Q: Which surface of the target does this antibody Fv cover? The target is the RRM domain of human negative elongation factor E.

Target sequence: NTLYVYGEDMTPTLLRGAFSPFGNIIDLSMDPPRNCAFVTYEKMESADQAVAELNGTQVESVQLKVNIARK

Starting design: VH: EVQLLQSGAELVRPGALVKLSCKASGFTITDYAIHWVKQRPEQGLEWFGWIDPEYDFSIYDPKFQGKASITADTSSNTAYLQLSSLTSEDTAVYYCAGYDFDLKALVYWGQGTSVTVSS VL: DVLMTQTPLSLPVSLGDQASISCRSSQSVVSPSGRKRLEWYLQKPGQSPKLLIYKISNRFSGVPDRFSGSGSGTDFTLKISRVEAEDLGVYYCFQDFFGPPTFGGGTKLEIK

Predicted starting complex, target first:
Amino acid sequence: NTLYVYGEDMTPTLLRGAFSPFGNIIDLSMDPPRNCAFVTYEKMESADQAVAELNGTQVESVQLKVNIARK
Amino acid sequence: EVQLLQSGAELVRPGALVKLSCKASGFTITDYAIHWVKQRPEQGLEWFGWIDPEYDFSIYDPKFQGKASITADTSSNTAYLQLSSLTSEDTAVYYCAGYDFDLKALVYWGQGTSVTVSS
Amino acid sequence: DVLMTQTPLSLPVSLGDQASISCRSSQSVVSPSGRKRLEWYLQKPGQSPKLLIYKISNRFSGVPDRFSGSGSGTDFTLKISRVEAEDLGVYYCFQDFFGPPTFGGGTKLEIK
Repeated sequence: NTLYVYGEDMTPTLLRGAFSPFGNIIDLSMDPPRNCAFVTYEKMESADQAVAELNGTQVESVQLKVNIARK
Repeated sequence: EVQLLQSGAELVRPGALVKLSCKASGFTITDYAIHWVKQRPEQGLEWFGWIDPEYDFSIYDPKFQGKASITADTSSNTAYLQLSSLTSEDTAVYYCAGYDFDLKALVYWGQGTSVTVSS
Repeated sequence: DVLMTQTPLSLPVSLGDQASISCRSSQSVVSPSGRKRLEWYLQKPGQSPKLLIYKISNRFSGVPDRFSGSGSGTDFTLKISRVEAEDLGVYYCFQDFFGPPTFGGGTKLEIK
């Protein structure tokens, strides 16, 4: 139920805004030098929906690549 | 000396599976993302996937989903490309390339591995 | 996918000539915020590609100053002020901004 999110110039505000519509976010961590972040939802269904709706989309000038994190 | 050393040429039959390696020397593979590029004979370059070895996370061009599997072994400083269900369309040279997160470009390239699929 | 169209496909030159290679993208690869995701690579005969230019106009370490990149939006140009024998090969533009990263079809720089 954790997503790997890739995008240049992501901010916590952008991530919470883009990802909160799909469910309750219980953890958000970022690795800005590597242009990535991890978003953890309470429910797996929320993570699946977020991947389906957000992967490959552009949010506030940020091209997002989103998938389920392997670890 | 910084380099990516790729495994040797492969001559295989249709339907086979092959696993190619790409070993980093002179740098730690987890400091870079590793991209994979295909070049068919007398053709141009075609990107098809990448891995961030730090997080064991791979992204693929949808056209290569199911065909290619990209992995990395940080303990051996090596990235791998597995190609399955090979056909003549998979005959190509396969390059690995190191992506620099600051320059946002492919700064190191392996020498390429030739895969020939012949019946 | 973003289509990267390079022209010409083949560019015959004499040594010492100026050379100009065009790359056009089907969508912008430069954001309003200034993100620039256009690179140029050279593949010399029998060799792997090598990075020449990143972020539209920055020369990579060791690339001679006779190479210059320019452009914005969807139109990009690589120029070589005085072609030398070591510059011969196939030049590719590359975008990593929208959708799957894509290469242009290549421009072969060759002796007239």

A: It covers the beta-sheet face, including target Y4, Y6, F38 and K65, and the flanking loops carrying acidic E8 and D9 and basic R34. The heavy chain (HC) lies mainly over the sheet and R34, while the light chain (LC) meets the acidic loop and Q63. Numbering runs sequentially along each chain, and residues without HC or LC belong to the target. All structures and binding effects here are computed, not measured, and may be mistaken.

Q: Taking the start as the working design, what does HC F101I do?

A: It is predicted to weaken binding. HC F101, in CDR-H3, packs against target R34, and a flat ring may suit arginine better than a branched chain does. The mutant has no reliable pose, so that explanation is tentative, and phenylalanine stays.

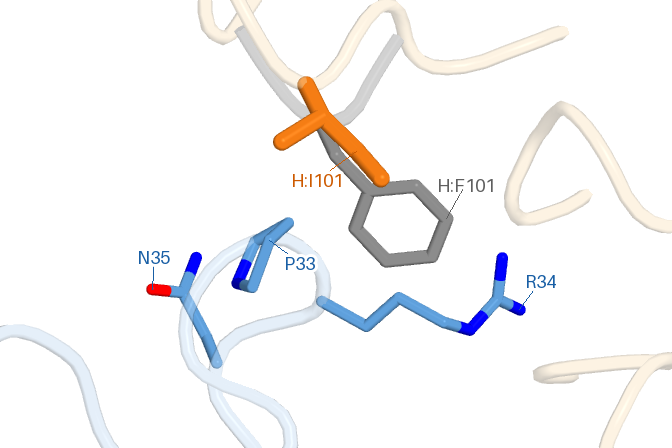
HC F101I near target P33, R34 and N35, with the old side chain gray, the new one orange and target residues blue. These views use one predicted model apiece and draw its polar contacts as dashes; the text goes by what most predictions agree on, which may be fewer bonds.

Q: What about LC R35N, in CDR-L1?

A: Predicted binding is essentially unchanged. The arginine forms salt bridges with target E8 and D9, whereas asparagine hydrogen-bonds to E8 and still rests against it. A neutral polar group seems sufficient here, but with no gain the mutation is not kept.

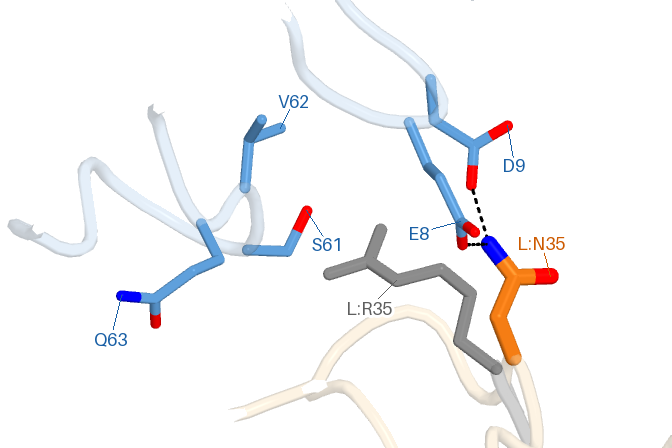
LC R35N beside target E8 and D9.

Q: How does HC E54K + LC F97L fare?

A: The pair is predicted to strengthen binding and becomes the working design. In CDR-H2, HC K54 lies against target R34 as the glutamate did, and adds a salt bridge to target D31, which may outweigh having two positive charges close together. LC 97, in CDR-L3, merely trades a faint touch on Q63 for one on E8. The salt bridge is a plausible cause, though neither mutation is isolated.

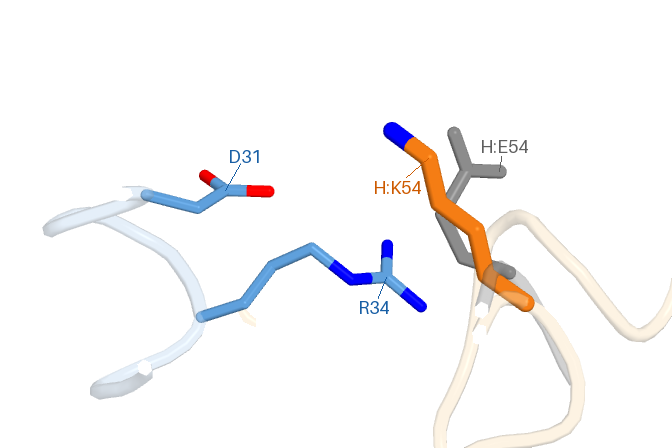
HC E54K with target D31 and R34.

Q: And HC A33I, in CDR-H1?

A: This is predicted to strengthen binding, so it is carried forward. Alanine makes no steady contact, while isoleucine reaches target Y6, probably filling space beside the ring. HC I59 loses its contact with Y6, and HC D52 gains a hydrogen bond to Y4.

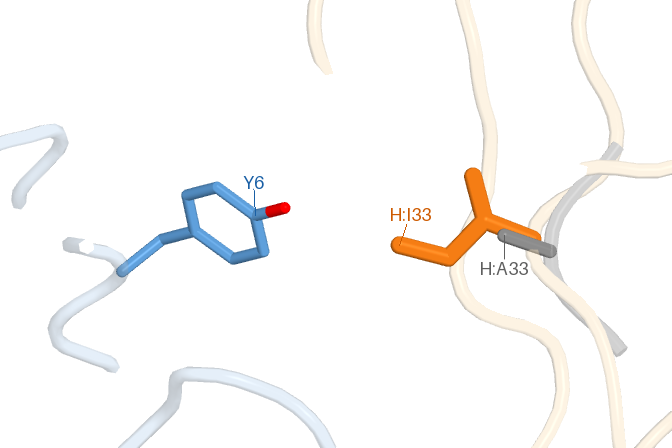
HC A33I next to target Y6.

Q: What happens with HC I33Y + LC S33N?

A: Together they are predicted to weaken binding, and both are dropped. HC Y33 still packs against target Y6 and adds a hydrogen bond to the R34 backbone. LC N33, in CDR-L1, hydrogen-bonds to D9 just as serine does. These contacts do not explain the decline.

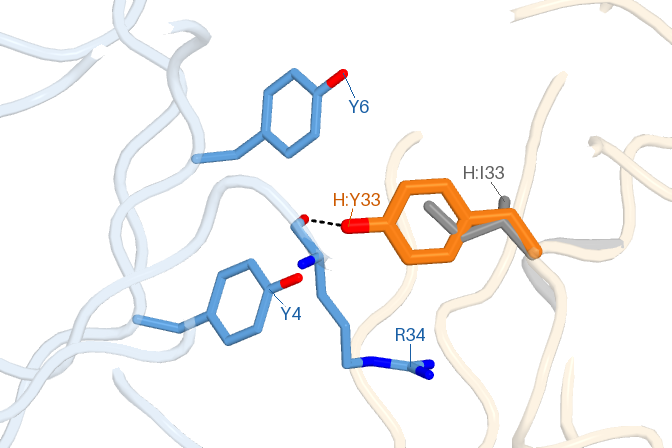
HC I33Y among target Y4, Y6 and R34.

Q: What is the effect of HC F57Y + LC L97Y?

A: The mutant is predicted to weaken binding, so the working design stands. In CDR-H2, HC Y57 lies against target Y4 and N67 like the phenylalanine, and LC Y97 only brushes E8 and S61. Meanwhile HC I33 loses Y6. The added bulk may disturb the fit, but either tyrosine could be responsible.

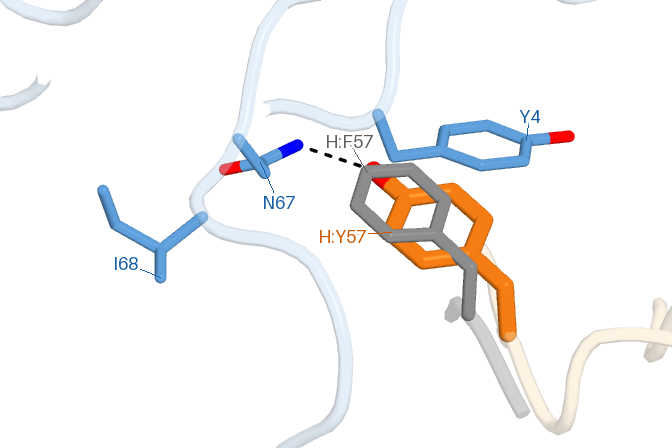
HC F57Y beside target Y4, N67 and I68.

Q: How about LC F98W + LC P100Q, both in CDR-L3?

A: They are predicted to strengthen binding, and both are kept. Tryptophan packs against target Q58 and Q63, which phenylalanine only grazes, and glutamine lightly touches K65 where proline has no steady contact. Between them, LC G99 gains backbone hydrogen bonds to Q63 and K65. The broader ring, the removal of a rigid proline, or both may let the loop settle against this strand.

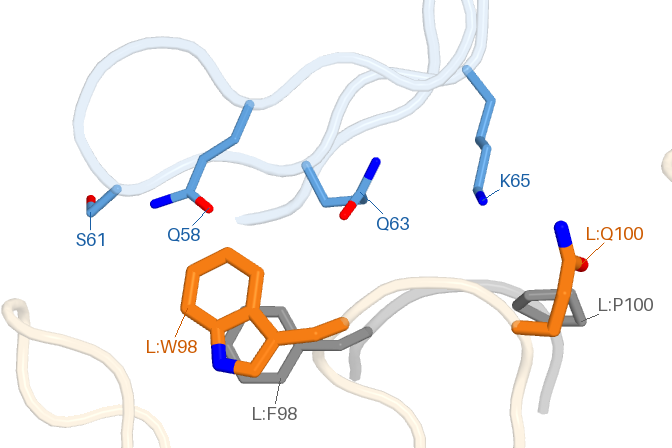
LC F98W + LC P100Q with target Q58, S61, Q63 and K65.

Q: What does LC P32K + LC K36Q do in CDR-L1?

A: Stronger binding is predicted, and the pair joins the working design. Proline rests on target S61, whereas LC K32 stretches along D9, L14 and V62 and forms a salt bridge with E60. LC 36 has no steady contact either way. LC S31 and LC S33 gain hydrogen bonds to D9, and HC K104 replaces LC R35 in a salt bridge with E8. Lysine plausibly suits this acidic patch, though the credit belongs to the pair.

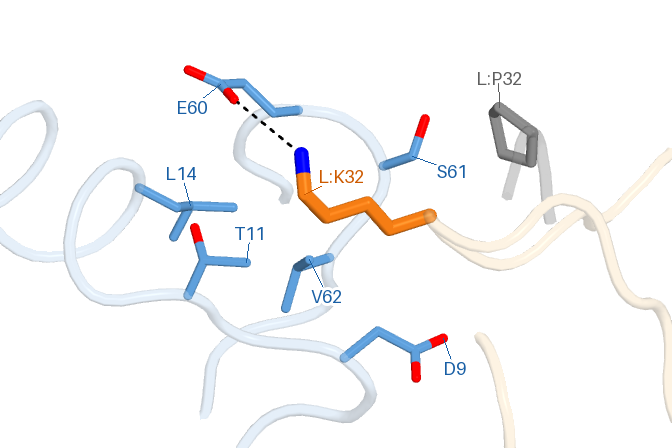
LC P32K near target D9, L14, E60 and V62, with the old binder laid onto the new pose.

Q: And LC G99V?

A: It is predicted to weaken binding sharply, so glycine stays. Valine packs against target Q63 and K65 but loses the backbone hydrogen bonds to both. Contacts from HC I33 to Y6, HC K104 to E8 and LC K32 to D9 also disappear, suggesting that a side chain here displaces the binder more widely.

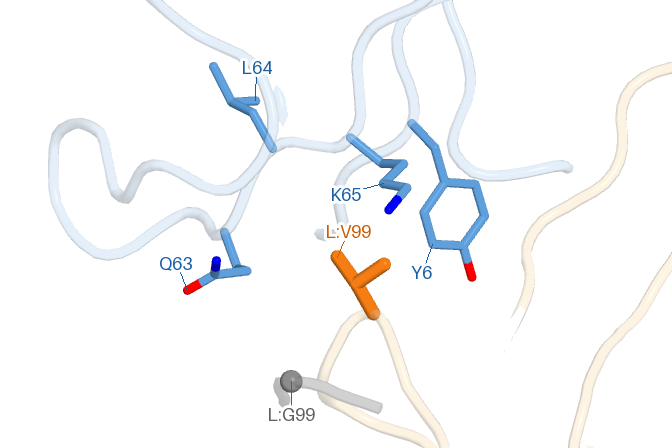
LC G99V near target Q63, L64 and K65, with the old binder laid onto the new pose.

Q: What comes of HC D56Y, in CDR-H2?

A: The prediction shows no real change, and the mutation is left out. Aspartate by now only skims target R70, and tyrosine packs against it. That extra contact at the rim apparently adds little.

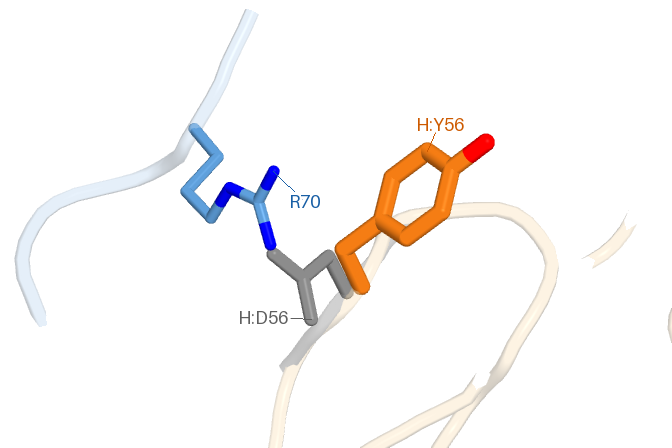
HC D56Y beside target R70.

Q: How does LC G99E turn out?

A: Much weaker binding is predicted, and it is discarded. Glutamate might seem a partner for target K65, yet it only brushes G56, Q63 and K65, and both backbone hydrogen bonds vanish. Several contacts with E8 and D9 go too, although LC R35 regains E8. As with valine, close backbone approach seems to matter more than side-chain chemistry.

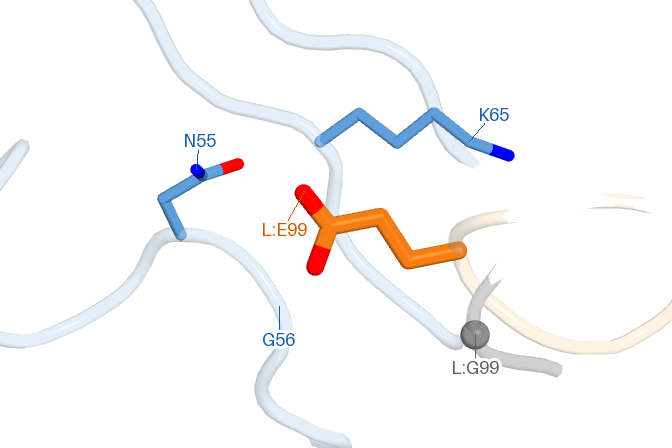
LC G99E near target N55, G56 and K65, with the old binder laid onto the new pose.

Q: What about HC D31Q + HC D52K?

A: This pair is predicted to weaken binding greatly and is not kept. HC D31, in CDR-H1, hardly meets target R34, but HC D52, in CDR-H2, forms a salt bridge with it and hydrogen-bonds to Y4. Lysine would put a positive charge beside the arginine, making it the likelier culprit. The mutations come together, though, and the mutant's pose is too uncertain to read.

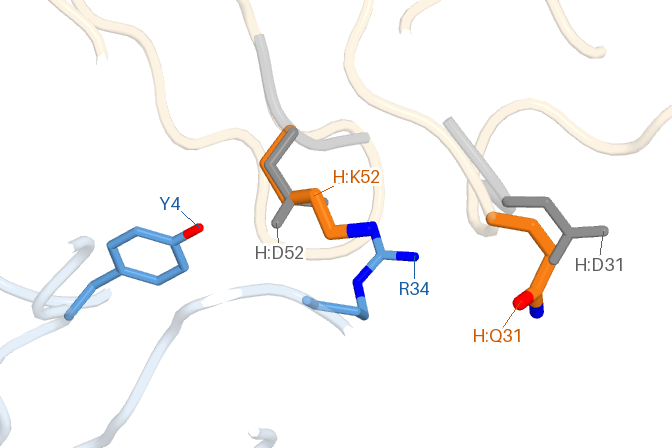
HC D31Q + HC D52K near target Y4 and R34, with the mutant laid onto the earlier design's pose.

Q: And HC Y55A + HC D56E, in CDR-H2?

A: They are predicted to weaken binding substantially, leaving the working design as it is. HC Y55 packs against target Y4, C36 and F38 and hydrogen-bonds to target D31. Alanine keeps only Y4, and HC K54 loses its salt bridge. Since HC 56 just grazes R70 with either acid, the missing tyrosine probably matters more.

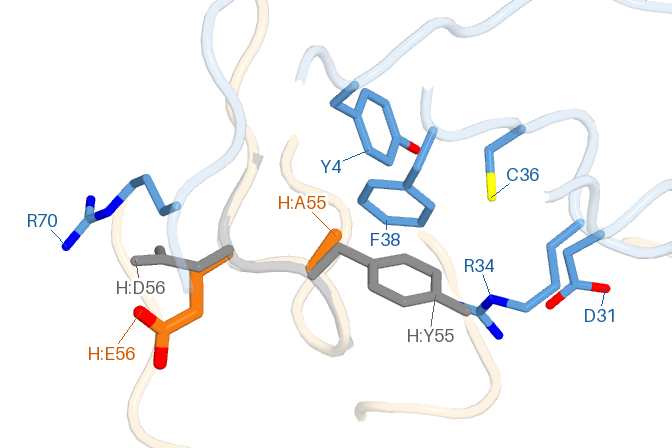
HC Y55A + HC D56E with target Y4, D31, C36, F38 and R70.

Q: What does HC D56N + LC R37M change?

A: It is predicted to weaken binding, so neither is adopted. HC 56 remains marginal beside target R70. In CDR-L1, methionine gives up the salt bridge from LC R37 to E8 and finds no steady contact. LC R35 picks up E8, but LC K32 loses L14 and E60. Removing a positive charge from this acidic area is the likelier cost.

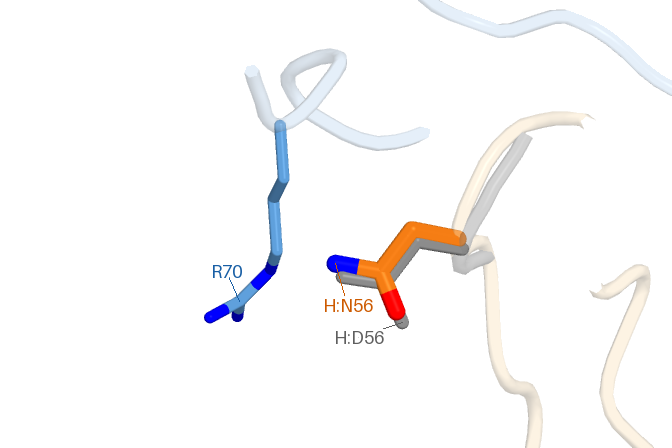
HC D56N next to target R70.

Q: How does HC F57V compare?

A: It is predicted to strengthen binding and enters the working design. Phenylalanine touches target Y4, V66 and N67, and valine only Y4. However, HC W50 now packs against Y4 and K65, and HC D52 against Y4, while a few LC contacts fade. The smaller residue may let its neighbours sit closer to the sheet.

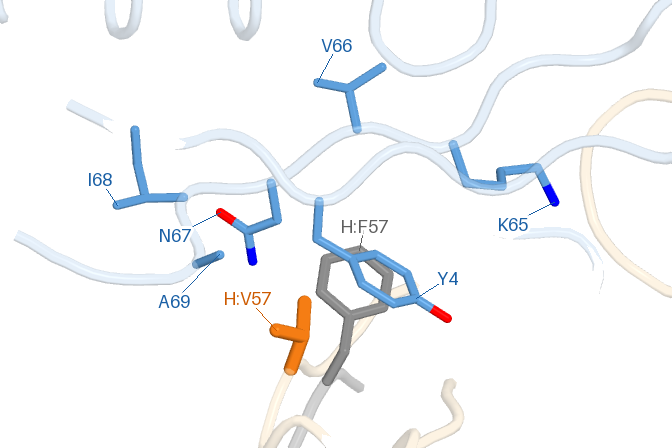
HC F57V near target Y4, K65, V66 and N67.

Q: What happens with HC K54E + LC W98F?

A: Restoring these starting residues is predicted to weaken binding markedly, so the lysine and tryptophan remain. Glutamate loses the salt bridge to target D31, and phenylalanine leaves Q58, only skimming S61 and Q63. HC W50, HC K104 and LC K32 also lose contacts. This supports the two earlier mutations jointly, without separating them.

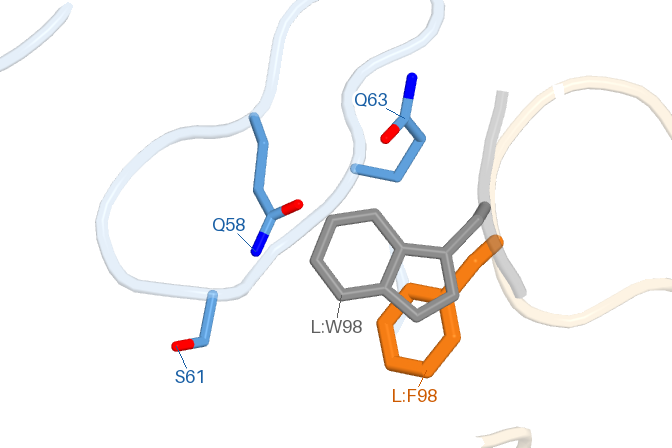
LC W98F with target Q58, S61 and Q63.

Q: What about HC Y55L + HC S58Y?

A: A large drop in binding is predicted, and both are set aside. Leucine keeps target F38 but loses Y4, C36 and the hydrogen bond to target D31. In the same loop, HC Y58 retains the backbone bond to N67 and adds packing and a hydrogen bond with R70. Contacts around Y4 rearrange, and HC I33 loses Y6. As with alanine, losing the HC 55 ring and hydroxyl is the probable cause, though it is not isolated.

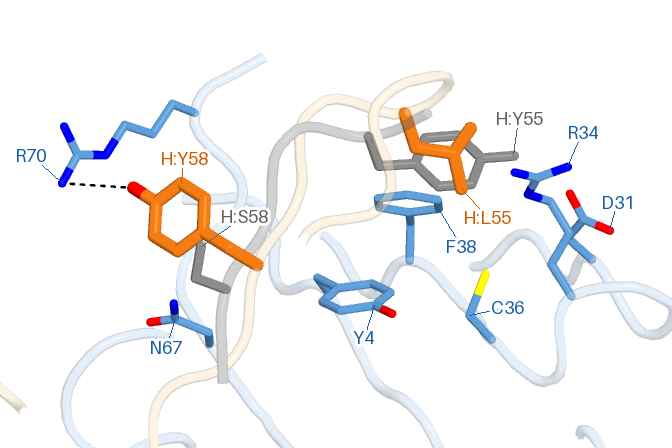
HC Y55L + HC S58Y with target Y4, D31, C36, F38, N67 and R70.

Q: And LC G99P?

A: This is predicted to weaken binding severely and is not retained. Proline packs against target G56 and Q63 and keeps the backbone bond to K65, but loses the one to Q63. LC K32 and LC S33 lose contacts with D9 as LC R35 moves in. All three replacements suggest that this spot needs glycine's small size or flexibility.

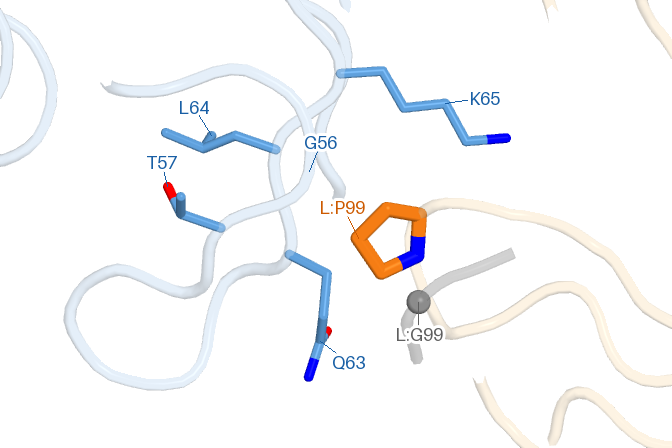
LC G99P near target G56, Q63 and K65, with the old binder laid onto the new pose.

Q: Which design comes out best overall?

A: The working design, carrying HC A33I + HC E54K + HC F57V + LC P32K + LC K36Q + LC F97L + LC F98W + LC P100Q. It is predicted to bind far more strongly than the start, with a confidently modelled interface.

Final design: VH: EVQLLQSGAELVRPGALVKLSCKASGFTITDYIIHWVKQRPEQGLEWFGWIDPKYDVSIYDPKFQGKASITADTSSNTAYLQLSSLTSEDTAVYYCAGYDFDLKALVYWGQGTSVTVSS VL: DVLMTQTPLSLPVSLGDQASISCRSSQSVVSKSGRQRLEWYLQKPGQSPKLLIYKISNRFSGVPDRFSGSGSGTDFTLKISRVEAEDLGVYYCFQDLWGQPTFGGGTKLEIK

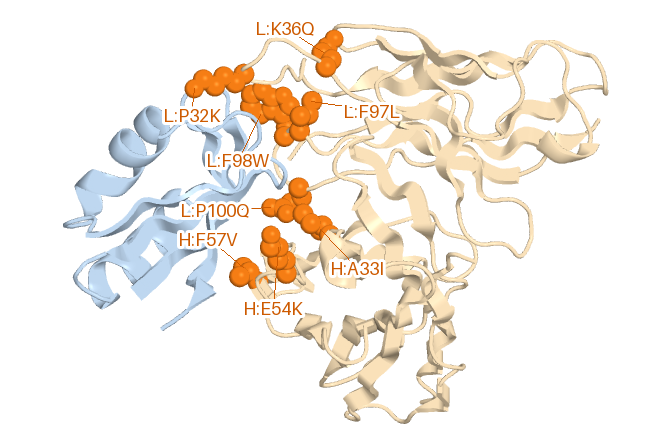
The final complex, with the target pale blue, the binder pale orange and side chains that differ from the start as orange spheres.

Q: So what does this target want from a binder?

A: On the sheet, the predictions favor closely fitted hydrophobic side chains: HC W50 over target Y4, Y6 and K65, HC I33 on Y6, a small valine at HC 57, and HC Y55 spanning Y4, C36 and F38 while bonding to target D31. Around R34 they favor aromatic HC F101 and acidic HC D52, with HC K54 reaching target D31.

By the acidic E8 and D9 loop, they favor positive residues at LC 32, LC 37 and HC 104, with LC S33 supplying hydrogen bonds. Along Q58, Q63 and K65, they favor LC W98 and LC Q100 flanking a glycine whose backbone bonds to the target. Some of these preferences rest on paired mutations or on contacts alone, and LC 35 and HC 56 appear more tolerant.

The predictions argue against any of the tried side chains at LC 99, shrinking HC Y55, replacing the HC F101 ring with isoleucine, reversing the charge of HC D52, and removing the charge of LC R37.